Side-chain swaps in a nanobody against a DUF6916 protein

A phenylalanine on a beta strand is the landmark of this site on the target, a DUF6916 domain-containing protein from a Saprospiraceae bacterium. The site also takes in neighbouring strands, the end of the chain, and a helix and loop rich in leucine and glutamate.

Target sequence: MNIATFQELVGQEFKVTFSEEHEYMLTLAKVLEGNPIPELELEPYTLEFIGDVDSPVYSQGSFVVNHEKLGDMTLFLIPRQPDKNGIYYDCIVS

Starting nanobody: QVQLVETGGGLVQPGGSLRLSCTASGFTFDLFIMTWYRQAPGKQRELVAVINGDGSKANYTDSVRGRFTISRDNTKNMVYLQMNSLKPEDTAVYYCNVYGFDSWGQGTQVTVSS

All structures and outcomes here are computed predictions, with no experimental check. Numbering runs sequentially along each chain and follows no antibody scheme.

At the start, the binder's CDR1 loop sets F32 against target L75, F76, C91 and V93 and forms hydrogen bonds with target S62, T74 and S94. CDR2 reaches target L40, L42, E43 and S94, while CDR3 meets target I37, L40, F76 and I92. Each variant makes one swap in the template, the best design so far, and is compared with it.

Problem: Would V50A in CDR2 help or hurt the predicted interaction with the target?

Solution: It helps, and this variant becomes the template. Valine touches target L40 and L42, whereas alanine reaches only L40. A gain despite less contact suggests that space here is tight.

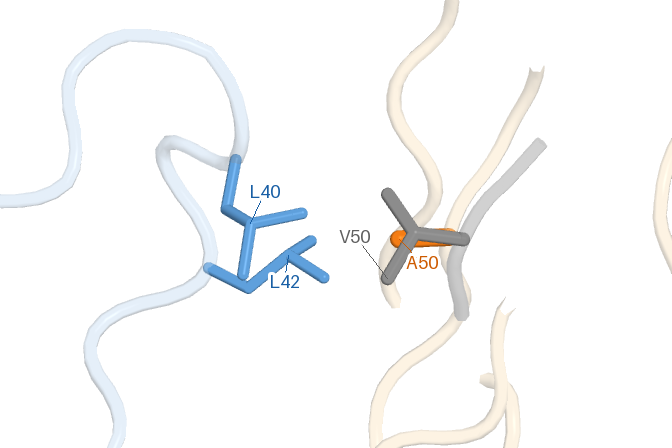
V50A beside target L40 and L42, with the old side chain in gray, the new one in orange and target residues in blue. Dashes in these pictures mark polar contacts in a single prediction; the text goes by what most predictions agree on, which may be fewer bonds.

Problem: If we make Y99S in CDR3, do we lose predicted affinity?

Solution: Yes, it falls sharply. Tyrosine lies against target I37, L40 and I92, a hydrophobic patch probably too broad for serine, which only grazes I37 and L40. Binder L31 gains contact with target M1, but binder N59 loses its hydrogen bond to the target's E39 backbone.

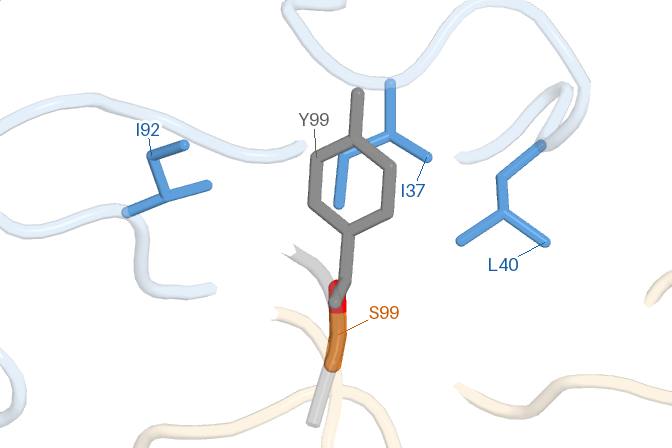
Y99S with target I37, L40 and I92.

Problem: What does I33D in CDR1 do to modelled affinity for the target?

Solution: It lowers it greatly. Isoleucine nestles against target L42, P44 and S94, while the aspartate variant cannot be placed reliably on the target. The likely cause is the cost of burying a charge against a largely nonpolar surface.

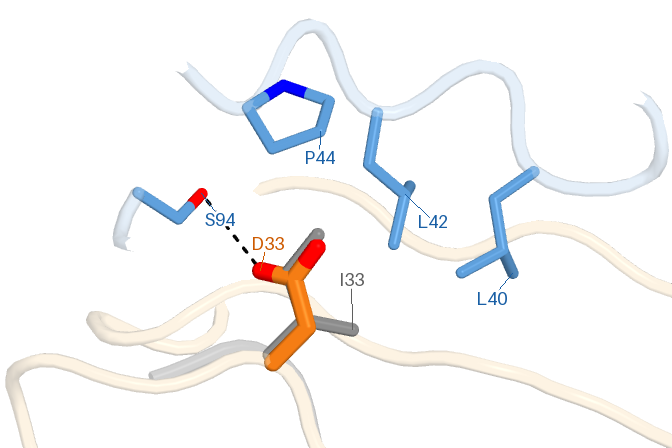
I33D with target L40, L42, P44 and S94.

Problem: Can A58G in CDR2 be regarded as beneficial for predicted engagement of the target?

Solution: No, it is inconsequential, and the template keeps alanine. Either residue only brushes target L42, so the methyl group seems dispensable. Binder K57 picks up contact with target L42, while binder N59 loses its hydrogen bond to the target's E39 backbone.

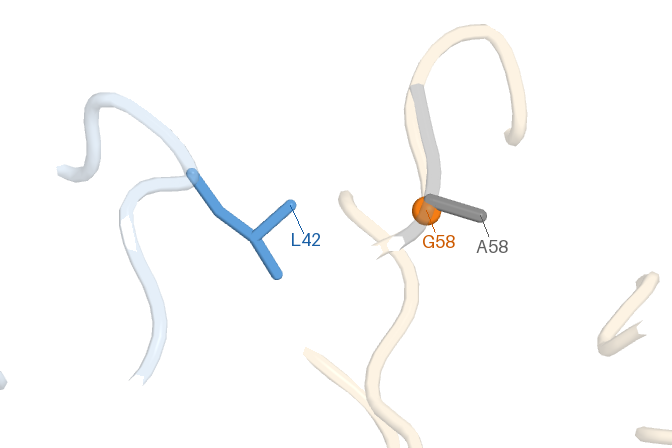
A58G with target L42.

Problem: Would L31I in CDR1 help or hurt the modelled interaction?

Solution: It hurts. Both isomers touch target V93 and share a backbone hydrogen bond with target S94, and isoleucine even adds target M1. The contacts do not explain the loss, though branching close to the backbone may suit this loop less well.

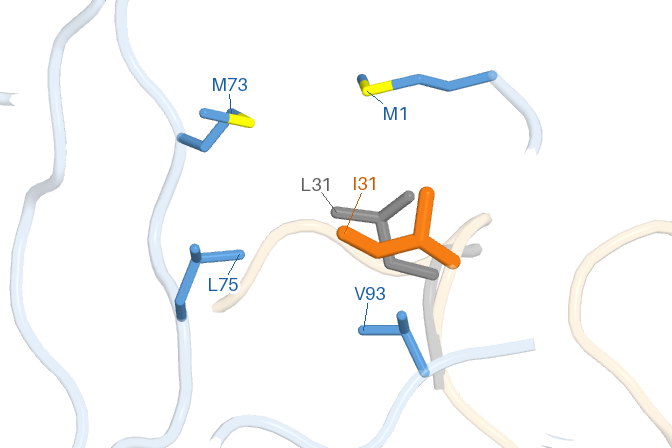
L31I with target M1, M73, L75 and V93.

Problem: If we make A50L in CDR2, is affinity expected to fall?

Solution: Yes, a large drop is predicted. Alanine fits against target L40, but with leucine no dependable binding arrangement emerges. Since alanine also outperforms valine, crowding is a reasonable inference.

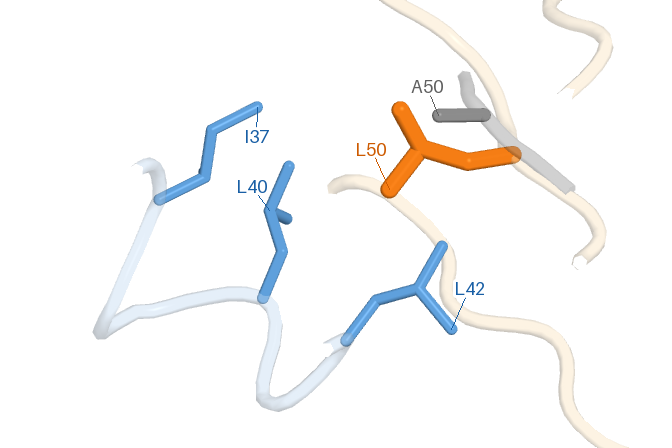
A50L with target I37, L40 and L42.

Problem: What does N52S in CDR2 do to predicted affinity?

Solution: It leaves it about the same, and asparagine stays. Both side chains merely skim target L42 and S94, so there is apparently little to lose by shortening this one.

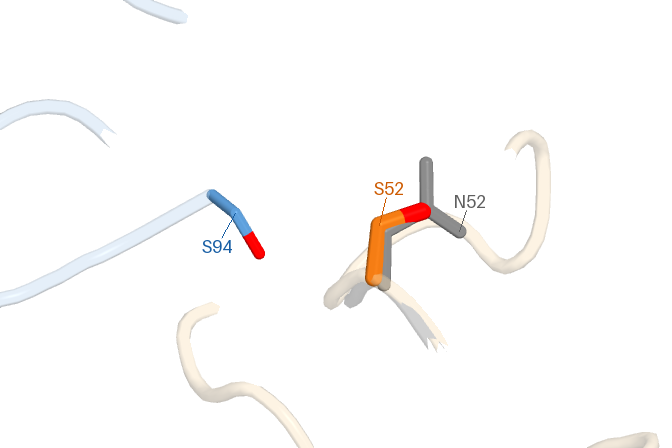
N52S with target S94.

Problem: Does N59S in CDR2 count as beneficial for modelled binding?

Solution: No, it makes little difference and is not kept. Asparagine rests on target L40 and hydrogen-bonds to the backbone of target E39 and L40. Serine trades all this for contact with target L42, which suggests that those bonds are worth little more than bonds to water.

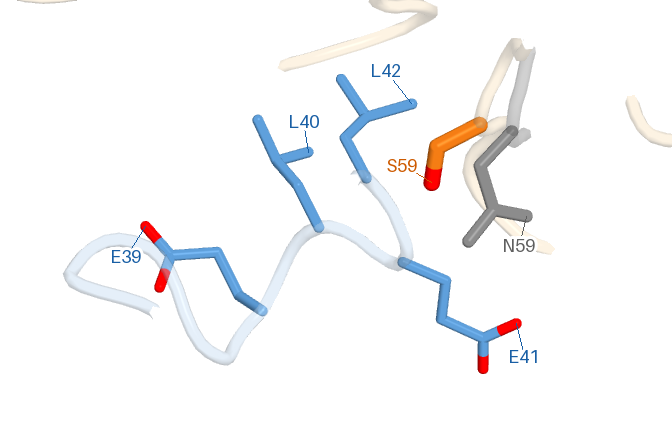
N59S with target E39, L40, E41 and L42.

Problem: Would N59F help or hurt the predicted interaction?

Solution: Neither, really, so the template stands. Phenylalanine preserves the contact with target L40, but its ring cannot make asparagine's hydrogen bonds to the target backbone. This position appears to accept very different sizes and polarities.

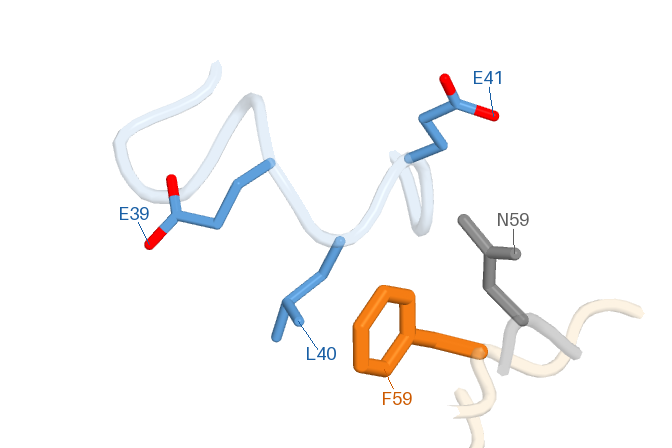
N59F with target E39, L40 and E41.

Problem: If we make L31D in CDR1, do we lose computed affinity?

Solution: Yes, a great deal. Leucine touches target V93 while its backbone bonds to that of target S94, but the aspartate variant yields no trustworthy complex. A carboxylate is probably ill suited to this nonpolar neighbourhood.

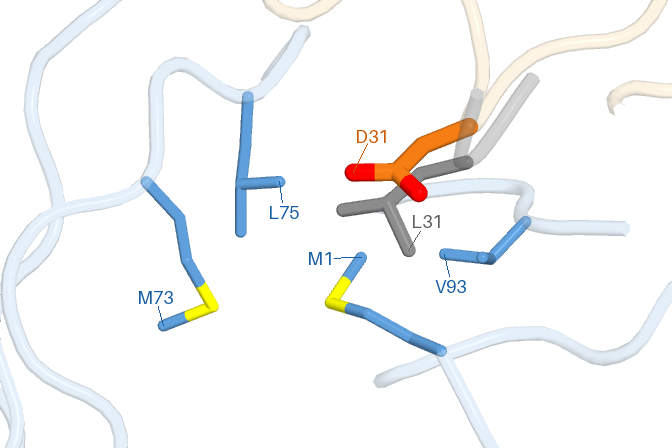
L31D with target M1, M73, L75 and V93.

Problem: What does G26N in CDR1 do to predicted affinity?

Solution: It raises it, and the swap joins the template. Position 26 hydrogen-bonds through its backbone to target S62 before and after, and now the backbone of binder V2 bonds to S62 too. The benefit may be indirect, with asparagine steadying the loop and the binder's nearby N-terminus.

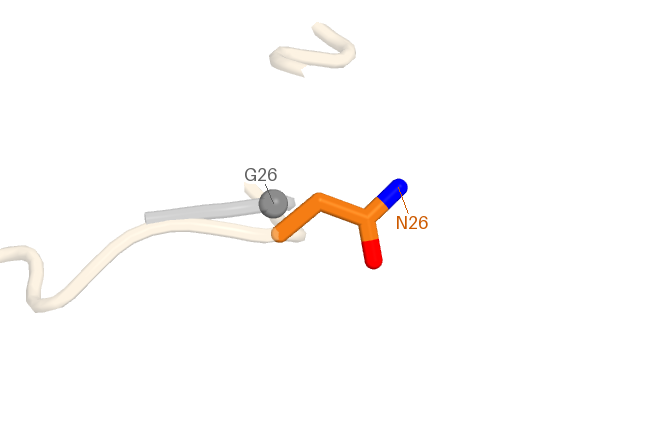
G26N, with no target residue near enough to be drawn.

Problem: Can G53S in CDR2 be regarded as beneficial for modelled engagement?

Solution: No, it has little effect, and glycine remains. Serine keeps the backbone hydrogen bond to target S94, settles against that residue and adds bonds to its backbone and side chain. The cost of stripping water from these polar groups may cancel the gain.

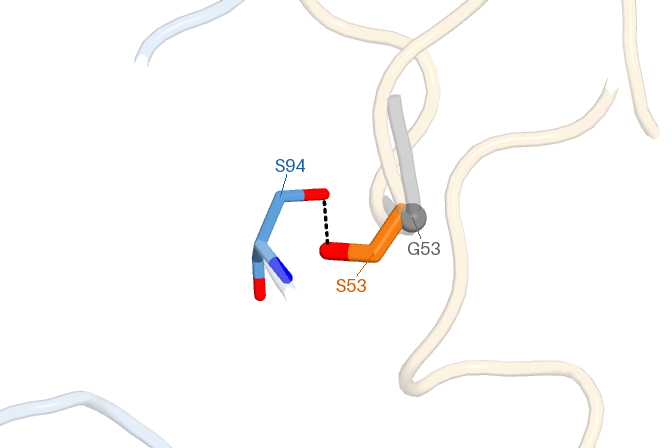
G53S with target S94.

Problem: Would F101R in CDR3 help or hurt the predicted interaction?

Solution: It helps greatly, and this variant is the new template. Both side chains lie against target F76, so the contacts alone do not account for the difference. One plausible reason is a cation–pi attraction between arginine's positive charge and the aromatic ring.

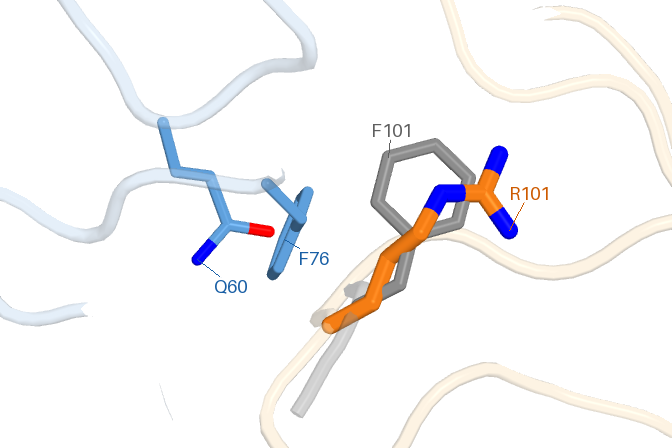
F101R with target Q60 and F76.

Problem: If we make Y99R in CDR3, do we lose modelled affinity?

Solution: Yes, it drops steeply. In this template tyrosine touches target I37 and I92, and arginine holds on to I37 alone. Together with the serine result, this suggests that the patch needs a broad ring, which a long charged chain cannot replace.

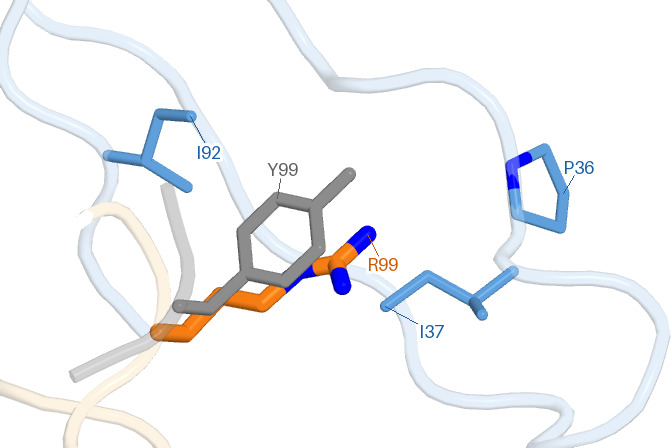
Y99R with target P36, I37 and I92.

Problem: What does L31P in CDR1 do to expected affinity?

Solution: It lowers it severely. Proline touches target V93, but the backbone hydrogen bond with target S94 disappears, perhaps because proline lacks an amide hydrogen and constrains the loop. Farther away, binder Q1 loses contact with target G61, and both Q1 and V2 lose their hydrogen bonds to target S62.

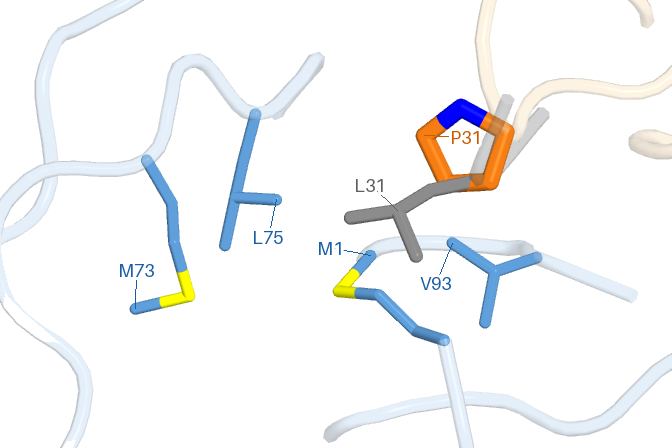
L31P with target M1, M73, L75 and V93.

Problem: Is T28S in CDR1 beneficial for predicted engagement of the target?

Solution: No, it is roughly neutral, and threonine stays. Both residues bond to the backbone of target T74 through their own backbone and their hydroxyl, so the methyl group looks unimportant. Binder D102 loses its packing against target Q60 at no evident cost.

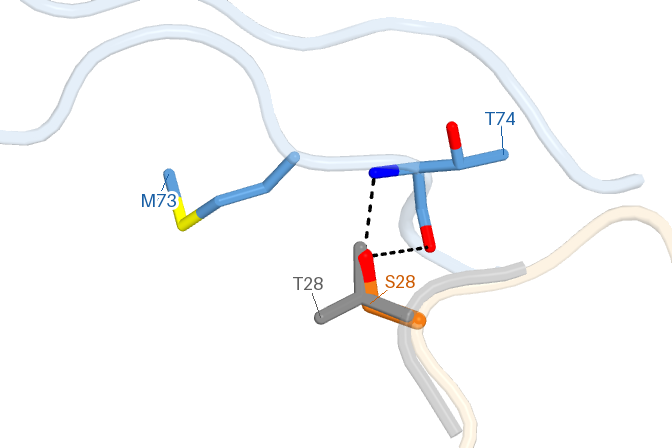
T28S with target M73 and T74.

Problem: Would N52D in CDR2 help or hurt the computed interaction?

Solution: Neither, and it is not carried forward. Like asparagine, aspartate makes only glancing contact with target L42 and S94. The charge is probably tolerated because it can stay in water.

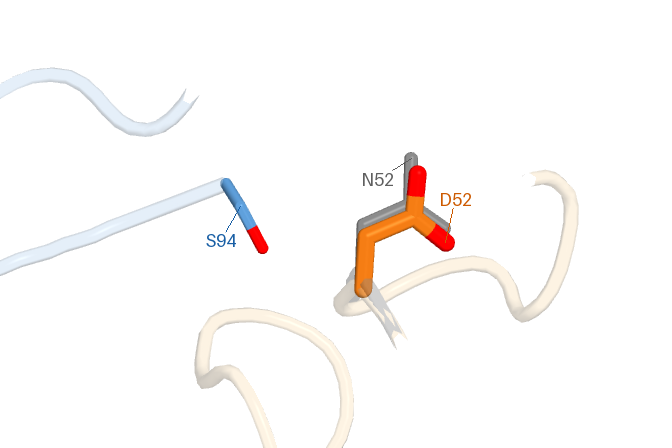
N52D with target S94.

Problem: If we make R101I in CDR3, do we lose predicted affinity?

Solution: Yes, by a wide margin. Isoleucine still meets target F76, but binder D102 loses its packing and hydrogen bond with target Q60, and binder V2 loses its bond to target S62. Nonpolar contact with F76 seems insufficient to replace arginine's reach and charge.

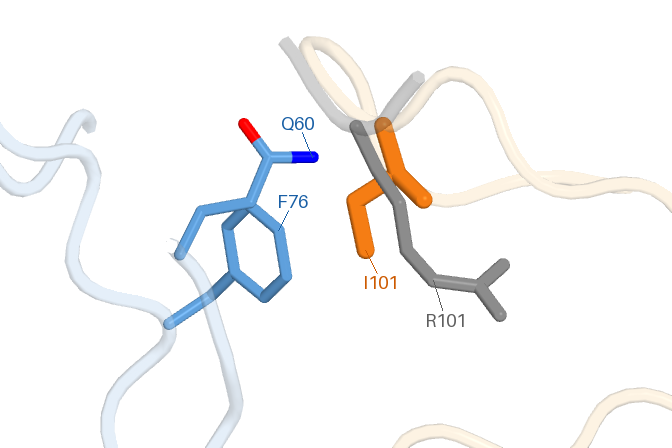
R101I with target Q60 and F76.

Problem: What does N59S in CDR2 do to modelled affinity, now that the template carries N26 and R101?

Solution: It again leaves it essentially unchanged, and is not adopted. Contact with target L40 persists, while the hydrogen bond moves from the backbone of target L40 to that of E41, apparently an even exchange.

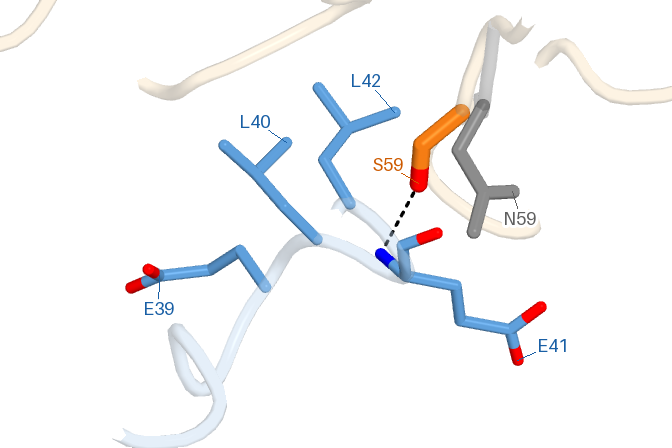
N59S in the updated template, with target E39, L40, E41 and L42.

The best design overall carries V50A, G26N and F101R, and is predicted to bind far better than the starting nanobody.

Final sequence: QVQLVETGGGLVQPGGSLRLSCTASNFTFDLFIMTWYRQAPGKQRELVAAINGDGSKANYTDSVRGRFTISRDNTKNMVYLQMNSLKPEDTAVYYCNVYGRDSWGQGTQVTVSS

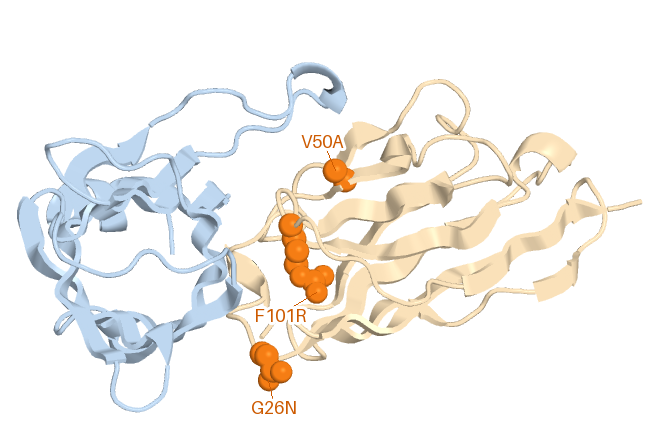
The whole final complex, with the target in pale blue, the binder in pale orange and the side chains changed by G26N, V50A and F101R as orange spheres.

What, then, does this target want from a binder? The predictions favor arginine at binder position 101 against target F76, tyrosine at 99 over target I37 and I92, and isoleucine at 33 against target I37, L42 and P44. They favor leucine at 31, with its backbone bonded to target S94, a small alanine at 50, and asparagine over glycine at 26. Binder F32 against the target's strands and the salt bridge from binder K57 to target E43 appear in both the starting and final designs, although no swap tests them.

Binder positions 52, 53, 58 and 59 tolerate the swaps tried, and either threonine or serine supplies the hydroxyl at 28. Extra hydrogen bonds at 53 bring no predicted gain. The predictions disfavor aspartate at 31 or 33, proline or isoleucine at 31, bulk at 50, serine or arginine in place of the ring at 99, and isoleucine in place of arginine at 101.